# A Helical Minibinder on a Sulfur Carrier Protein: Reading the Interface Residue by Residue

## The surface under the binder

The target is the sulfur carrier subunit of molybdopterin synthase from Pyrodictium, a small protein whose C-terminal tail carries sulfur for the assembly of the molybdenum cofactor. The binder covers a mixed patch on it: a strand surface with greasy and basic side chains, a neighboring loop that presents an arginine, an asparagine and a tryptophan, and the flexible tail. Everything said here about structure or binding comes from computed models of the complexes and the confidence placed in their interfaces; nothing has been measured.

Target sequence: MPSGRGEKSGYTGQKQLPATLLTHRHPQGGGRHTVPRVKVKLFAIYYEAAGTRELEVDLPEGATVLDLAKLLEEKFPKLRGELVEDGRISEEARVLINGRNIEWLEKEKTKLHDGDVVAFFPPAAGG

Starting binder, 63 residues: PLSREEREWLEREAEAMFRGVMAAARRLGVPVDEAEIRRAFEAARDTRFVYELADRLLARLRQ

Predicted complex (target, then binder):
């Protein structure tokens, strides 16, 4: 009677990253709802301001690029005013979702989904 | 395939980033091959490549 085959139930996927915006993730088995989780990539002066190139962020369902940008500014004080201006994504920030520029999506209102990769690039220079 | 509007946007972004890299090289006093850098930006197929190229070039200029 074969029983006791190795089960991988021990890997819950509960590895915490330095994503202090949301520090908790529920390990779930089966088909139930989890919060969307996105990977954020920060480049050049955004990376310098945050002190990290990448982080994972858990978001409420229906969260937008703008919502994410606001959370990043709250998380990293040196980013404040760099990603969000006048309730919109700064015109100087370049934002890609899965390699696609948000200018060709719904801009700051573009909704984010579980597994999305969101990259923030600053301008190369003021000219 | 990119639409006409997407290609025009890509070209504008590539030009903007190229100019930013050249301005940074000038400010830092780093000699660069302008023609080669321009060709690299002009060969970009999407804005991801444009922005990543700019990021890499700027990082190298600051070494």
């Amino acid at each position: 009677m074969p029983s006791g085959r190795g089960e991988k139930s021990g890997y819950t996927g509960q590895k915490q990253l330095p994503a202090t915006l949301l520090t908790h993730r529920h390990p779930q088995g089966g088909g139930r709802h989890t919060v969307p989780r996105v990977k954020v990539k920060l480049f050049a002066i955004y990376y310098e301001a945050a002190g990290t190139r990448e982080l994972e962020v858990d978001l409420p369902e229906g969260a937008t690029v703008l919502d994410l940008a606001k959370l990043l500014e709250e998380k990293f004080p040196k980013l404040r005013g760099e990603l969000v201006e006048d309730g919109r994504i700064s015109e100087e920030a370049r934002v890609l979702i899965n390699g696609r520029n948000i200018e060709w999506l719904e801009k700051e209102k573009t909704k984010l989904h579980d597994g999305d990769v969101v990259a923030f690039f600053p301008p190369a220079a003021g000219g | 395939p990119l639409s006409r509007e997407e290609r025009e946007w890509l070209e504008r972004e590539a030009e903007a980033m190229f100019r930013g890299v050249m301005a940074a090289a000038r400010r830092l006093g780093v000699p660069v091959d302008e023609a080669e850098i321009r060709r690299a930006f002009e060969a970009a197929r999407d804005t991801r490549f444009v922005y990543e190229l700019a990021d890499r070039l700027l990082a190298r200029l600051r070494q």

On the target, R94, L96 and F121 lie in strands, with F43 at the edge of the patch. R100, N101, E103 and W104 belong to the loop side, and P122 to G126 form the tail. The binder meets this surface with two helices. In helix 1, E5, E6 and W9 gather around target W104, E6 also pairs with target R100, E13 pairs with target R94, and M17 rests on target R94 and A124. In helix 3, T47 hydrogen-bonds to target N101, R48 lies on target L96 and G99, and Y51 spans target R94, L96 and F121 while hydrogen-bonding to N101. Further along, E52 covers target F121, D55 meets F43 and the backbone of A44, and L58 touches A124.

## Helix 3 over the strands, and the end of helix 1

The first variant combines R27E, T47V and E52K. In the starting design, R27 only grazes target G127, T47 hydrogen-bonds to target N101, and E52 sits against target F121. The combination is predicted to impair binding severely, so the starting design remains the running best. The model gives no dependable placement, so new contacts cannot be read. One likely contributor is V47, since valine's side chain cannot hydrogen-bond to N101, but the three replacements cannot be separated.

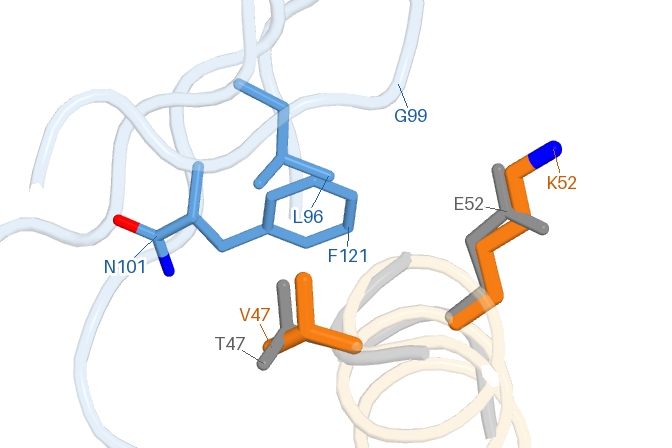
Binder replacements E52K and T47V, laid onto the earlier design's pose, with old side chains in gray, new ones in orange, and target residues L96, G99, N101 and F121 in blue. The close-ups each come from a single predicted structure, whose polar contacts are dashed; the text goes by what most predictions agree on, which may be fewer bonds.

The next variant makes only R27T, at the same binder position that grazes target G127. Predicted binding is about unchanged, and the starting design is kept. T27 makes no lasting contact with the target. The likely reason is simple: there was little contact here to lose.

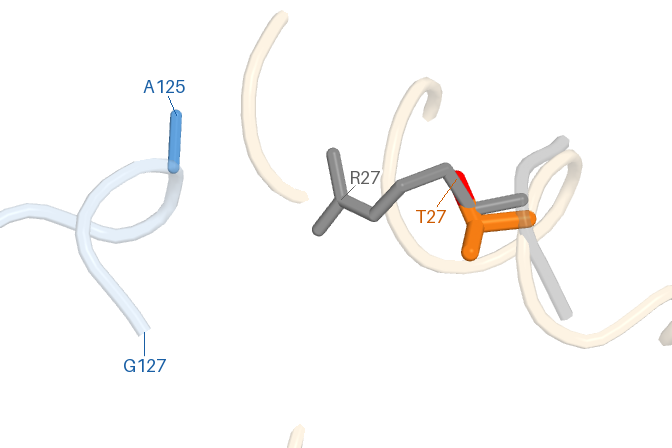
Binder replacement R27T beside target residues A125 and G127.

## From the tryptophan loop to the strand edge

Two distant positions change together in W9Y plus D55Y. W9 lies against target E103 and W104; D55 touches target F43 and hydrogen-bonds to the backbone of A44. The pair is predicted to impair binding, and the running best stays as it was. Y9 keeps both of the tryptophan's neighbors, whereas Y55 rests on A44 and no longer contacts F43 or makes the hydrogen bond. The loss at position 55 is the more visible one, though the variant does not prove that it drives the result.

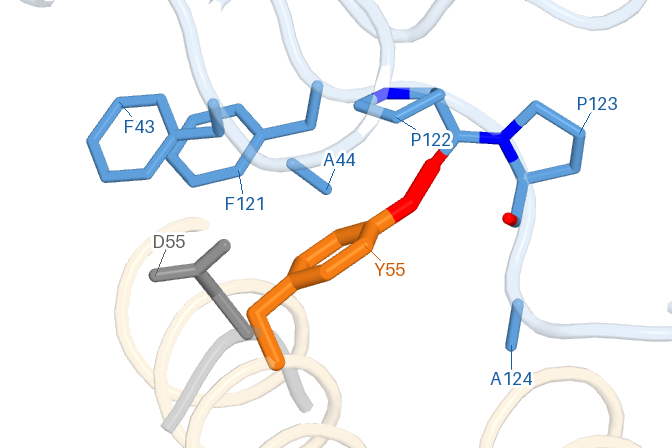
Binder replacement D55Y near target residues F43, A44, F121, P122, P123 and A124.

Next come G20A and E52Y. G20 lightly brushes target A124 and A125, and E52 covers target F121. Predicted binding is strongly impaired, and neither replacement is carried forward. With no trustworthy arrangement of the complex, the contacts cannot explain the drop. Added bulk at either position may be poorly accommodated, but which of the two matters is unknown.

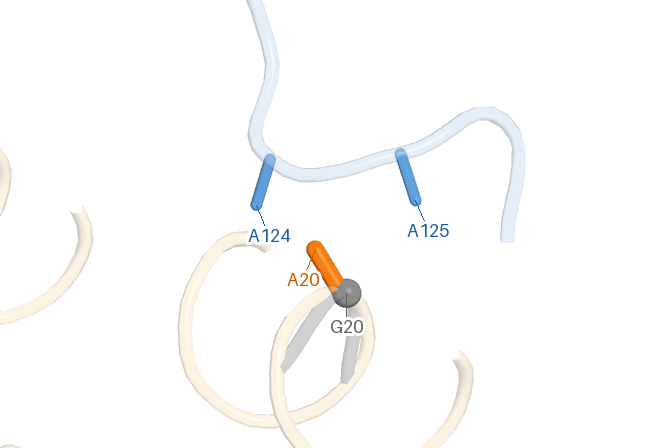
Binder replacement G20A, laid onto the earlier design's pose, near target residues A124 and A125.

## The middle of helix 1, between R94 and the tail

M17Y stands alone in the next variant. The methionine rests on target R94 and A124. The replacement is predicted to improve binding, and Y17 enters the running best. The tyrosine side chain hydrogen-bonds to the backbone of target P122 and A124, and it also lies against P123 and A124. A plausible reason is that tyrosine offers an aromatic face and a hydroxyl at once, where methionine offers only a greasy surface.

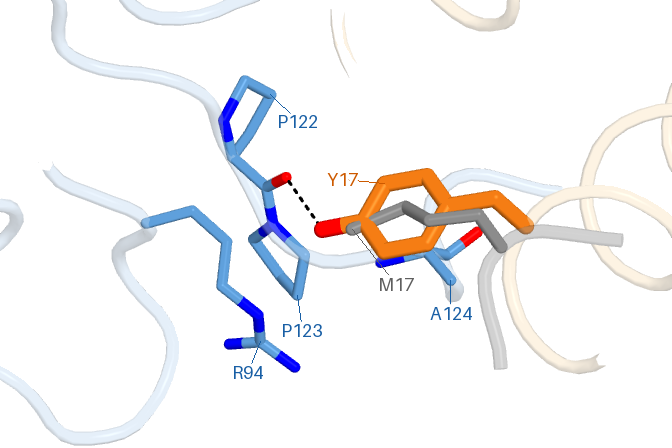
Binder replacement M17Y near target residues R94, P122, P123 and A124.

One turn earlier, E13 forms a salt bridge with target R94. The variant E13Y is predicted to impair binding severely, and E13 is retained. The predicted complex is too uncertain to show where Y13 would settle. The probable cause is the loss of a negative charge facing a positive one, which tyrosine cannot replace.

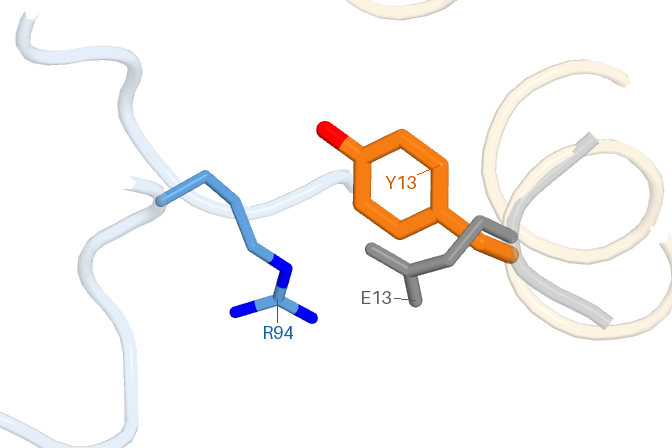
Binder replacement E13Y, laid onto the earlier design's pose, near target residue R94.

## Around R100, and back to the helix end

E6 does two jobs in the running best, pairing with target R100 and lying against W104. The variant E6D retains the charge but shortens the side chain. It too is predicted to impair binding severely, so E6 stays. No reliable pose emerges from the model. Aspartate may simply be too short to serve both target residues, an inference the missing pose leaves open.

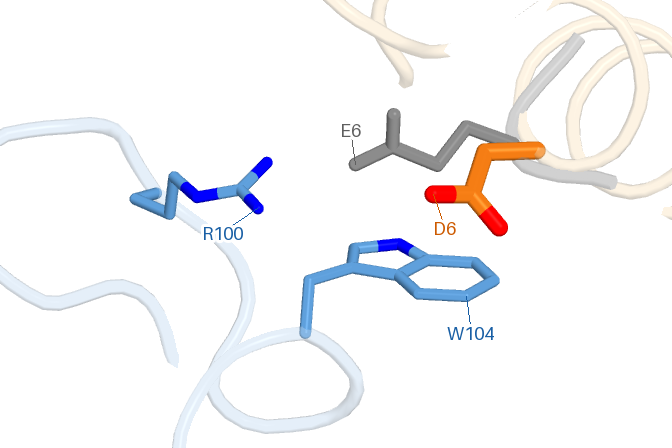
Binder replacement E6D, laid onto the earlier design's pose, near target residues R100 and W104.

The following variant returns to position 27 with R27S. In the running best, R27 has no lasting contact with the target. Predicted binding hardly moves, and the arginine is kept. S27 finds no steady partner either, which fits a position that sits outside the working interface.

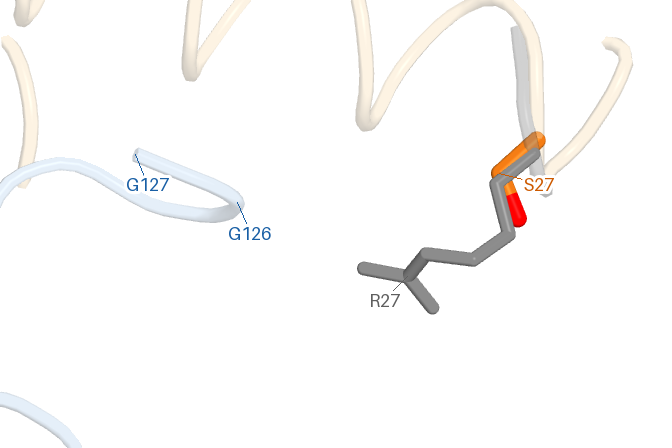
Binder replacement R27S near target residues G126 and G127.

Three replacements then arrive together: E6Y, A16W and R27T. E6 pairs with target R100 and touches W104, A16 only skims A124, and R27 has no steady contact. The combination is predicted to improve binding, and all three join the running best. Y6 gives up the salt bridge but still lies against W104; W16 skims R94, and T27 touches nothing lasting. Elsewhere, Y17 adds contact with R94 and loses its hydrogen bond to the backbone of A124. Stacking between aromatic residues at position 6 may help, but this variant alone cannot assign the gain.

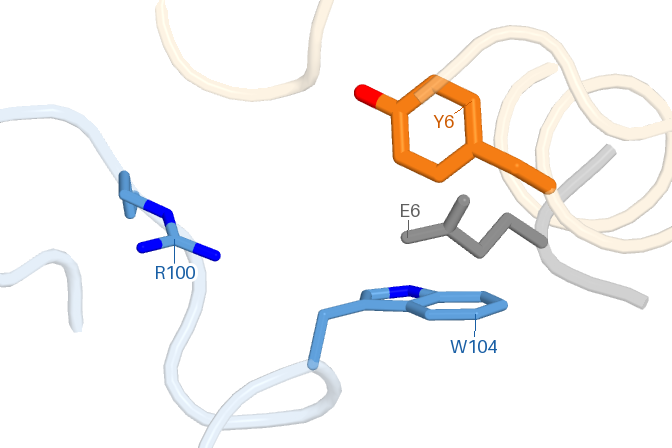
Binder replacement E6Y near target residues R100 and W104.

## The cluster on W104

Now E5R and Y6E are made together. Both E5 and Y6 lie against target W104. The pair is predicted to impair binding, and the running best is unchanged. R5 has only a marginal contact with W104; E6 still lies against it but, in this model, does not pair with R100. Weaker cover over the tryptophan is a reasonable explanation, with the two contributions still entangled.

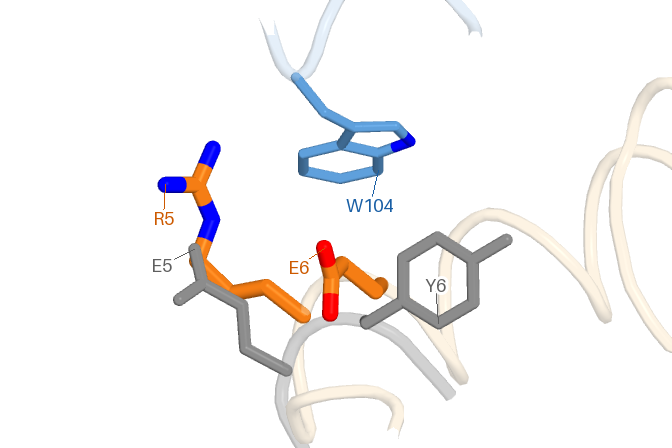
Binder replacements Y6E and E5R near target residue W104.

A broader variant carries S3P, E8R and W9Y. S3 and E8 have no steady target contact, while W9 lies against target N101, E103 and W104. Binding is predicted to be strongly impaired, and none of the three is kept. P3 and R8 remain without lasting contacts. Y9 holds on to E103 and W104 and hydrogen-bonds to N101, and binder P1 newly reaches W104, yet T47 loses its hydrogen bond to N101. That loss may contribute, but the contacts listed do not account for so large a drop.

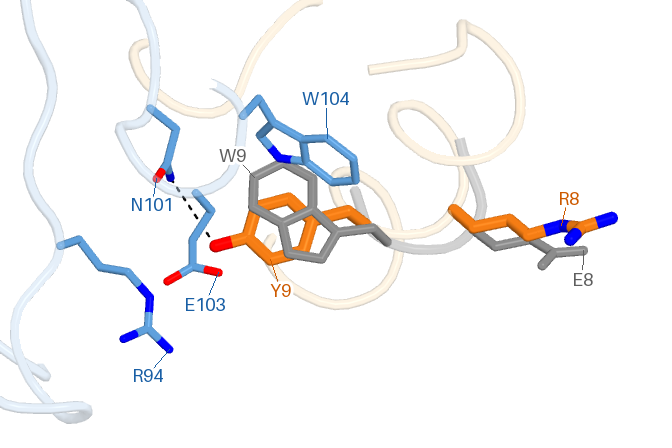
Binder replacements W9Y and E8R near target residues R94, N101, E103 and W104.

## Helix 3 again: R48, E52 and D55

Three positions on the third helix change in R48E, E52A and D55Y. R48 lies on target L96 and G99, E52 on target F121, and D55 on F43. This combination, too, is predicted to impair binding severely, leaving the running best in place. Its modelled pose is not dependable enough to yield contacts. Alanine has much less side chain than glutamate with which to cover F121, which may matter, but the joint change hides the share of each position.

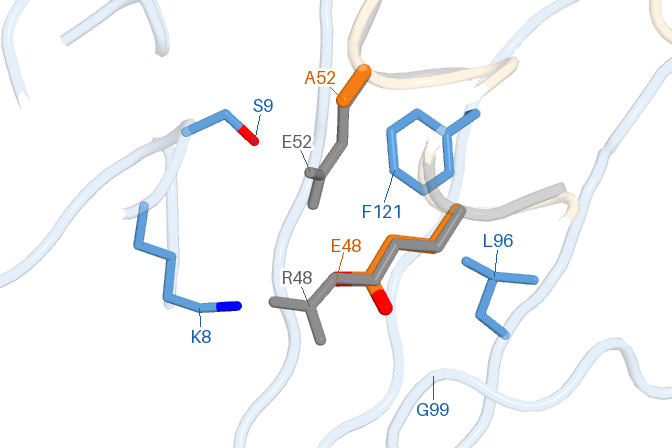
Binder replacements R48E and E52A, laid onto the earlier design's pose, near target residues K8, S9, L96, G99 and F121.

## Positions 6 and 9 examined singly

Y6E is now made by itself. The tyrosine lies against target W104. The replacement is predicted to impair binding, and Y6 stays. E6 recovers the salt bridge with R100 and still touches W104, while Y17 no longer contacts R94. So in this background, an added charge pair does not make up for the lost aromatic side chain. The result also isolates Y6 as a helpful part of the earlier triple replacement, at least while W9 is its neighbor.

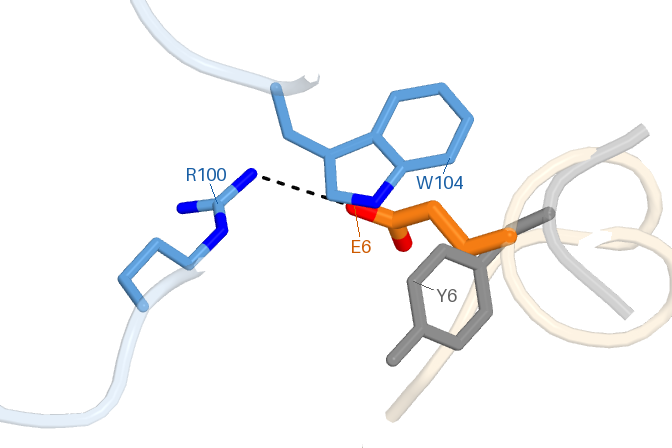
Binder replacement Y6E near target residues R100 and W104.

Its neighbor is tested next, with W9Y alone. W9 lies against target N101, E103 and W104. Predicted binding is strongly impaired, and the tryptophan is kept. No confident placement is available for Y9, so the contacts cannot say why. Tyrosine is smaller than tryptophan, and beside Y6 it may fill the space less well.

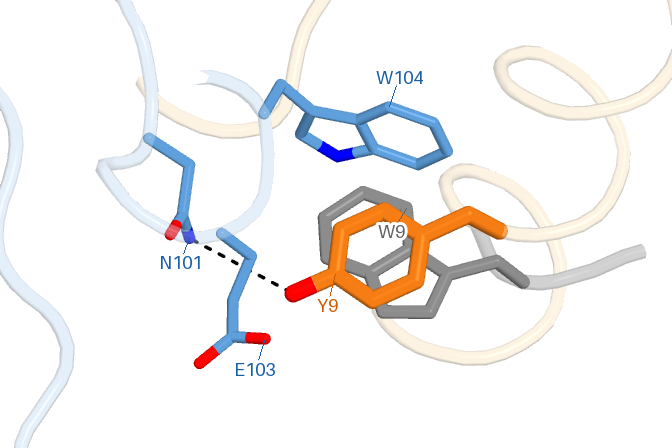
Binder replacement W9Y near target residues N101, E103 and W104.

## Across N101, and along both helices

T47E puts a longer, charged side chain where T47 hydrogen-bonds to target N101. Predicted binding is about level with the running best, which is retained. E47 lies against R100 and N101, forms a salt bridge with R100, and hydrogen-bonds to the backbone of N101. At the same time, W9 loses its contact with E103. The new charge pairing may be offset by that loss.

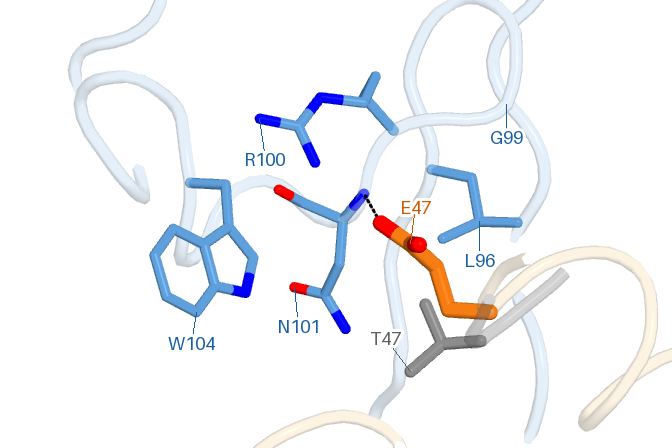
Binder replacement T47E near target residues L96, G99, R100, N101 and W104.

A more hydrophobic variant joins W9L, G20W and T47L. W9 contacts target N101, E103 and W104; G20 brushes A124 and A125; T47 hydrogen-bonds to N101. The result is a severe predicted impairment, and the running best stands. The model offers no reliable new contacts. Leucine has neither the aromatic ring of W9 nor the hydrogen-bonding ability of T47, so both changes are plausible contributors, with G20W an unresolved third.

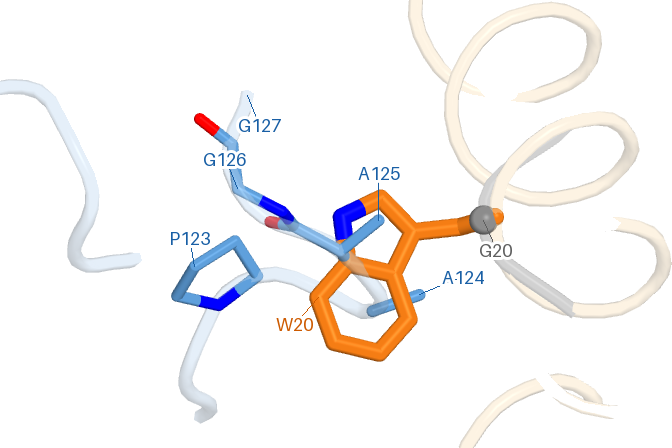
Binder replacement G20W, laid onto the earlier design's pose, near target residues P123, A124, A125, G126 and G127.

E5R and W9Y form the next pair. E5 lies against target W104, and W9 against N101, E103 and W104. Predicted binding is strongly impaired, and both original residues stay. Here the binder shifts on the target: R5 and Y9 have no steady contacts, and T47 loses its hydrogen bond to N101. Losing two neighbors of W104 at once probably weakens the hold at this end of helix 1.

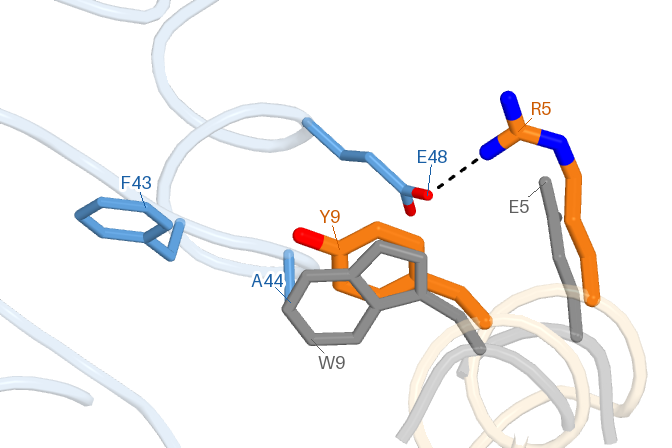
Binder replacements W9Y and E5R, with the old binder laid onto the new pose, near target residues F43, A44 and E48.

The last variant makes Y6E and W9Y together. Y6 lies against target W104, and W9 against N101, E103 and W104. The pair is predicted to improve binding, and both replacements enter the running best. E6 forms a salt bridge with R100 and still touches W104; Y9 lies against E103 and W104 but not N101. Since each replacement alone is predicted to do harm in the same background, the two positions evidently depend on each other. Their shared neighbor, W104, is a likely link, although the contacts do not fully explain the reversal.

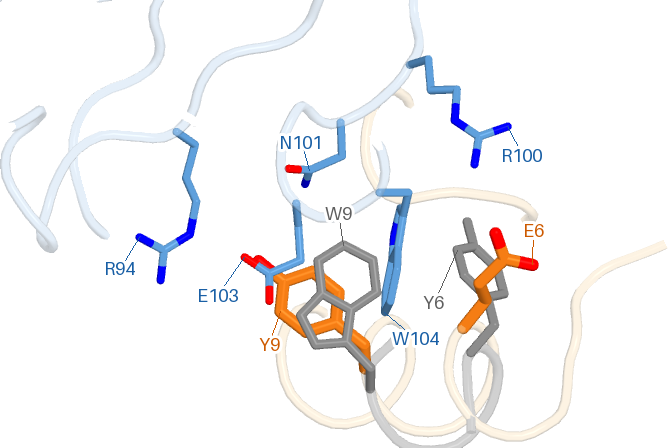
Binder replacements W9Y and Y6E near target residues R94, R100, N101, E103 and W104.

## The final interface

This last variant is the best design overall, with predicted binding far better than that of the starting design. It differs from the start by W9Y, A16W, M17Y and R27T; position 6 has returned to its original glutamate.

Final binder: PLSREEREYLEREAEWYFRGVMAAARTLGVPVDEAEIRRAFEAARDTRFVYELADRLLARLRQ

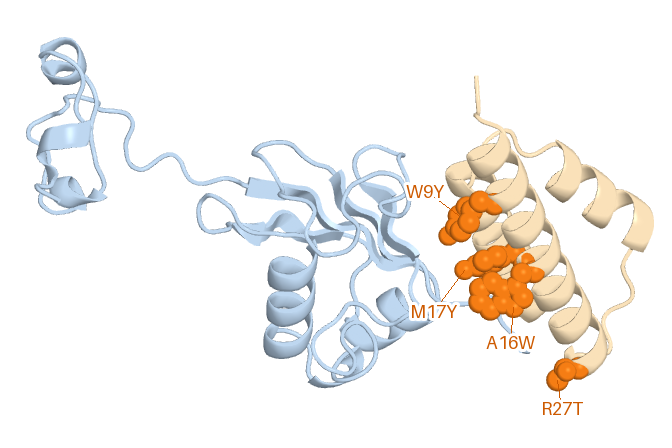
The whole final complex, with the target in pale blue, the binder in pale orange, and the side chains that differ from the start as orange spheres.

## What this target wants from a binder

The predictions favor a helix 1 that surrounds target W104 while answering the arginines beside it. Positions 6 and 9 should be chosen as a pair. Glutamate at 6 with tyrosine at 9 does best; tyrosine at 6 with tryptophan at 9 comes next, and mixing the two solutions costs predicted binding. Shortening E6 to aspartate was strongly unfavorable when W9 was present. Glutamate is the safer choice at position 5, since arginine appears only in weaker combinations, never alone.

Further along the helix, position 13 needs a negative charge for target R94, and its replacement by tyrosine is among the clearest losses. Position 17 favors tyrosine over methionine, with an aromatic side chain that can also hydrogen-bond to the tail's backbone. W16 belongs to the best design, but its own effect is never isolated. Position 27 tolerates threonine or serine and offers little to gain.

On helix 3, position 47 favors a side chain able to hydrogen-bond near target N101: threonine and glutamate are about equal, while valine and leucine occur only in failing combinations. Y51, which is never changed, spans R94, L96 and F121 throughout the readable interfaces described for the start and the final design. The predictions give no reason to disturb R48, E52 or D55. E52 covers F121, and D55 can hydrogen-bond to the backbone of A44. Every combination that alters these positions does worse, though none tests them singly. The same caution applies to G20, where both alanine and tryptophan appear only in poor combinations.

The broader lesson is to match charge to R94 and R100, keep W104 well covered, and retest neighboring residues together, because a replacement that fails alone may succeed beside a different partner.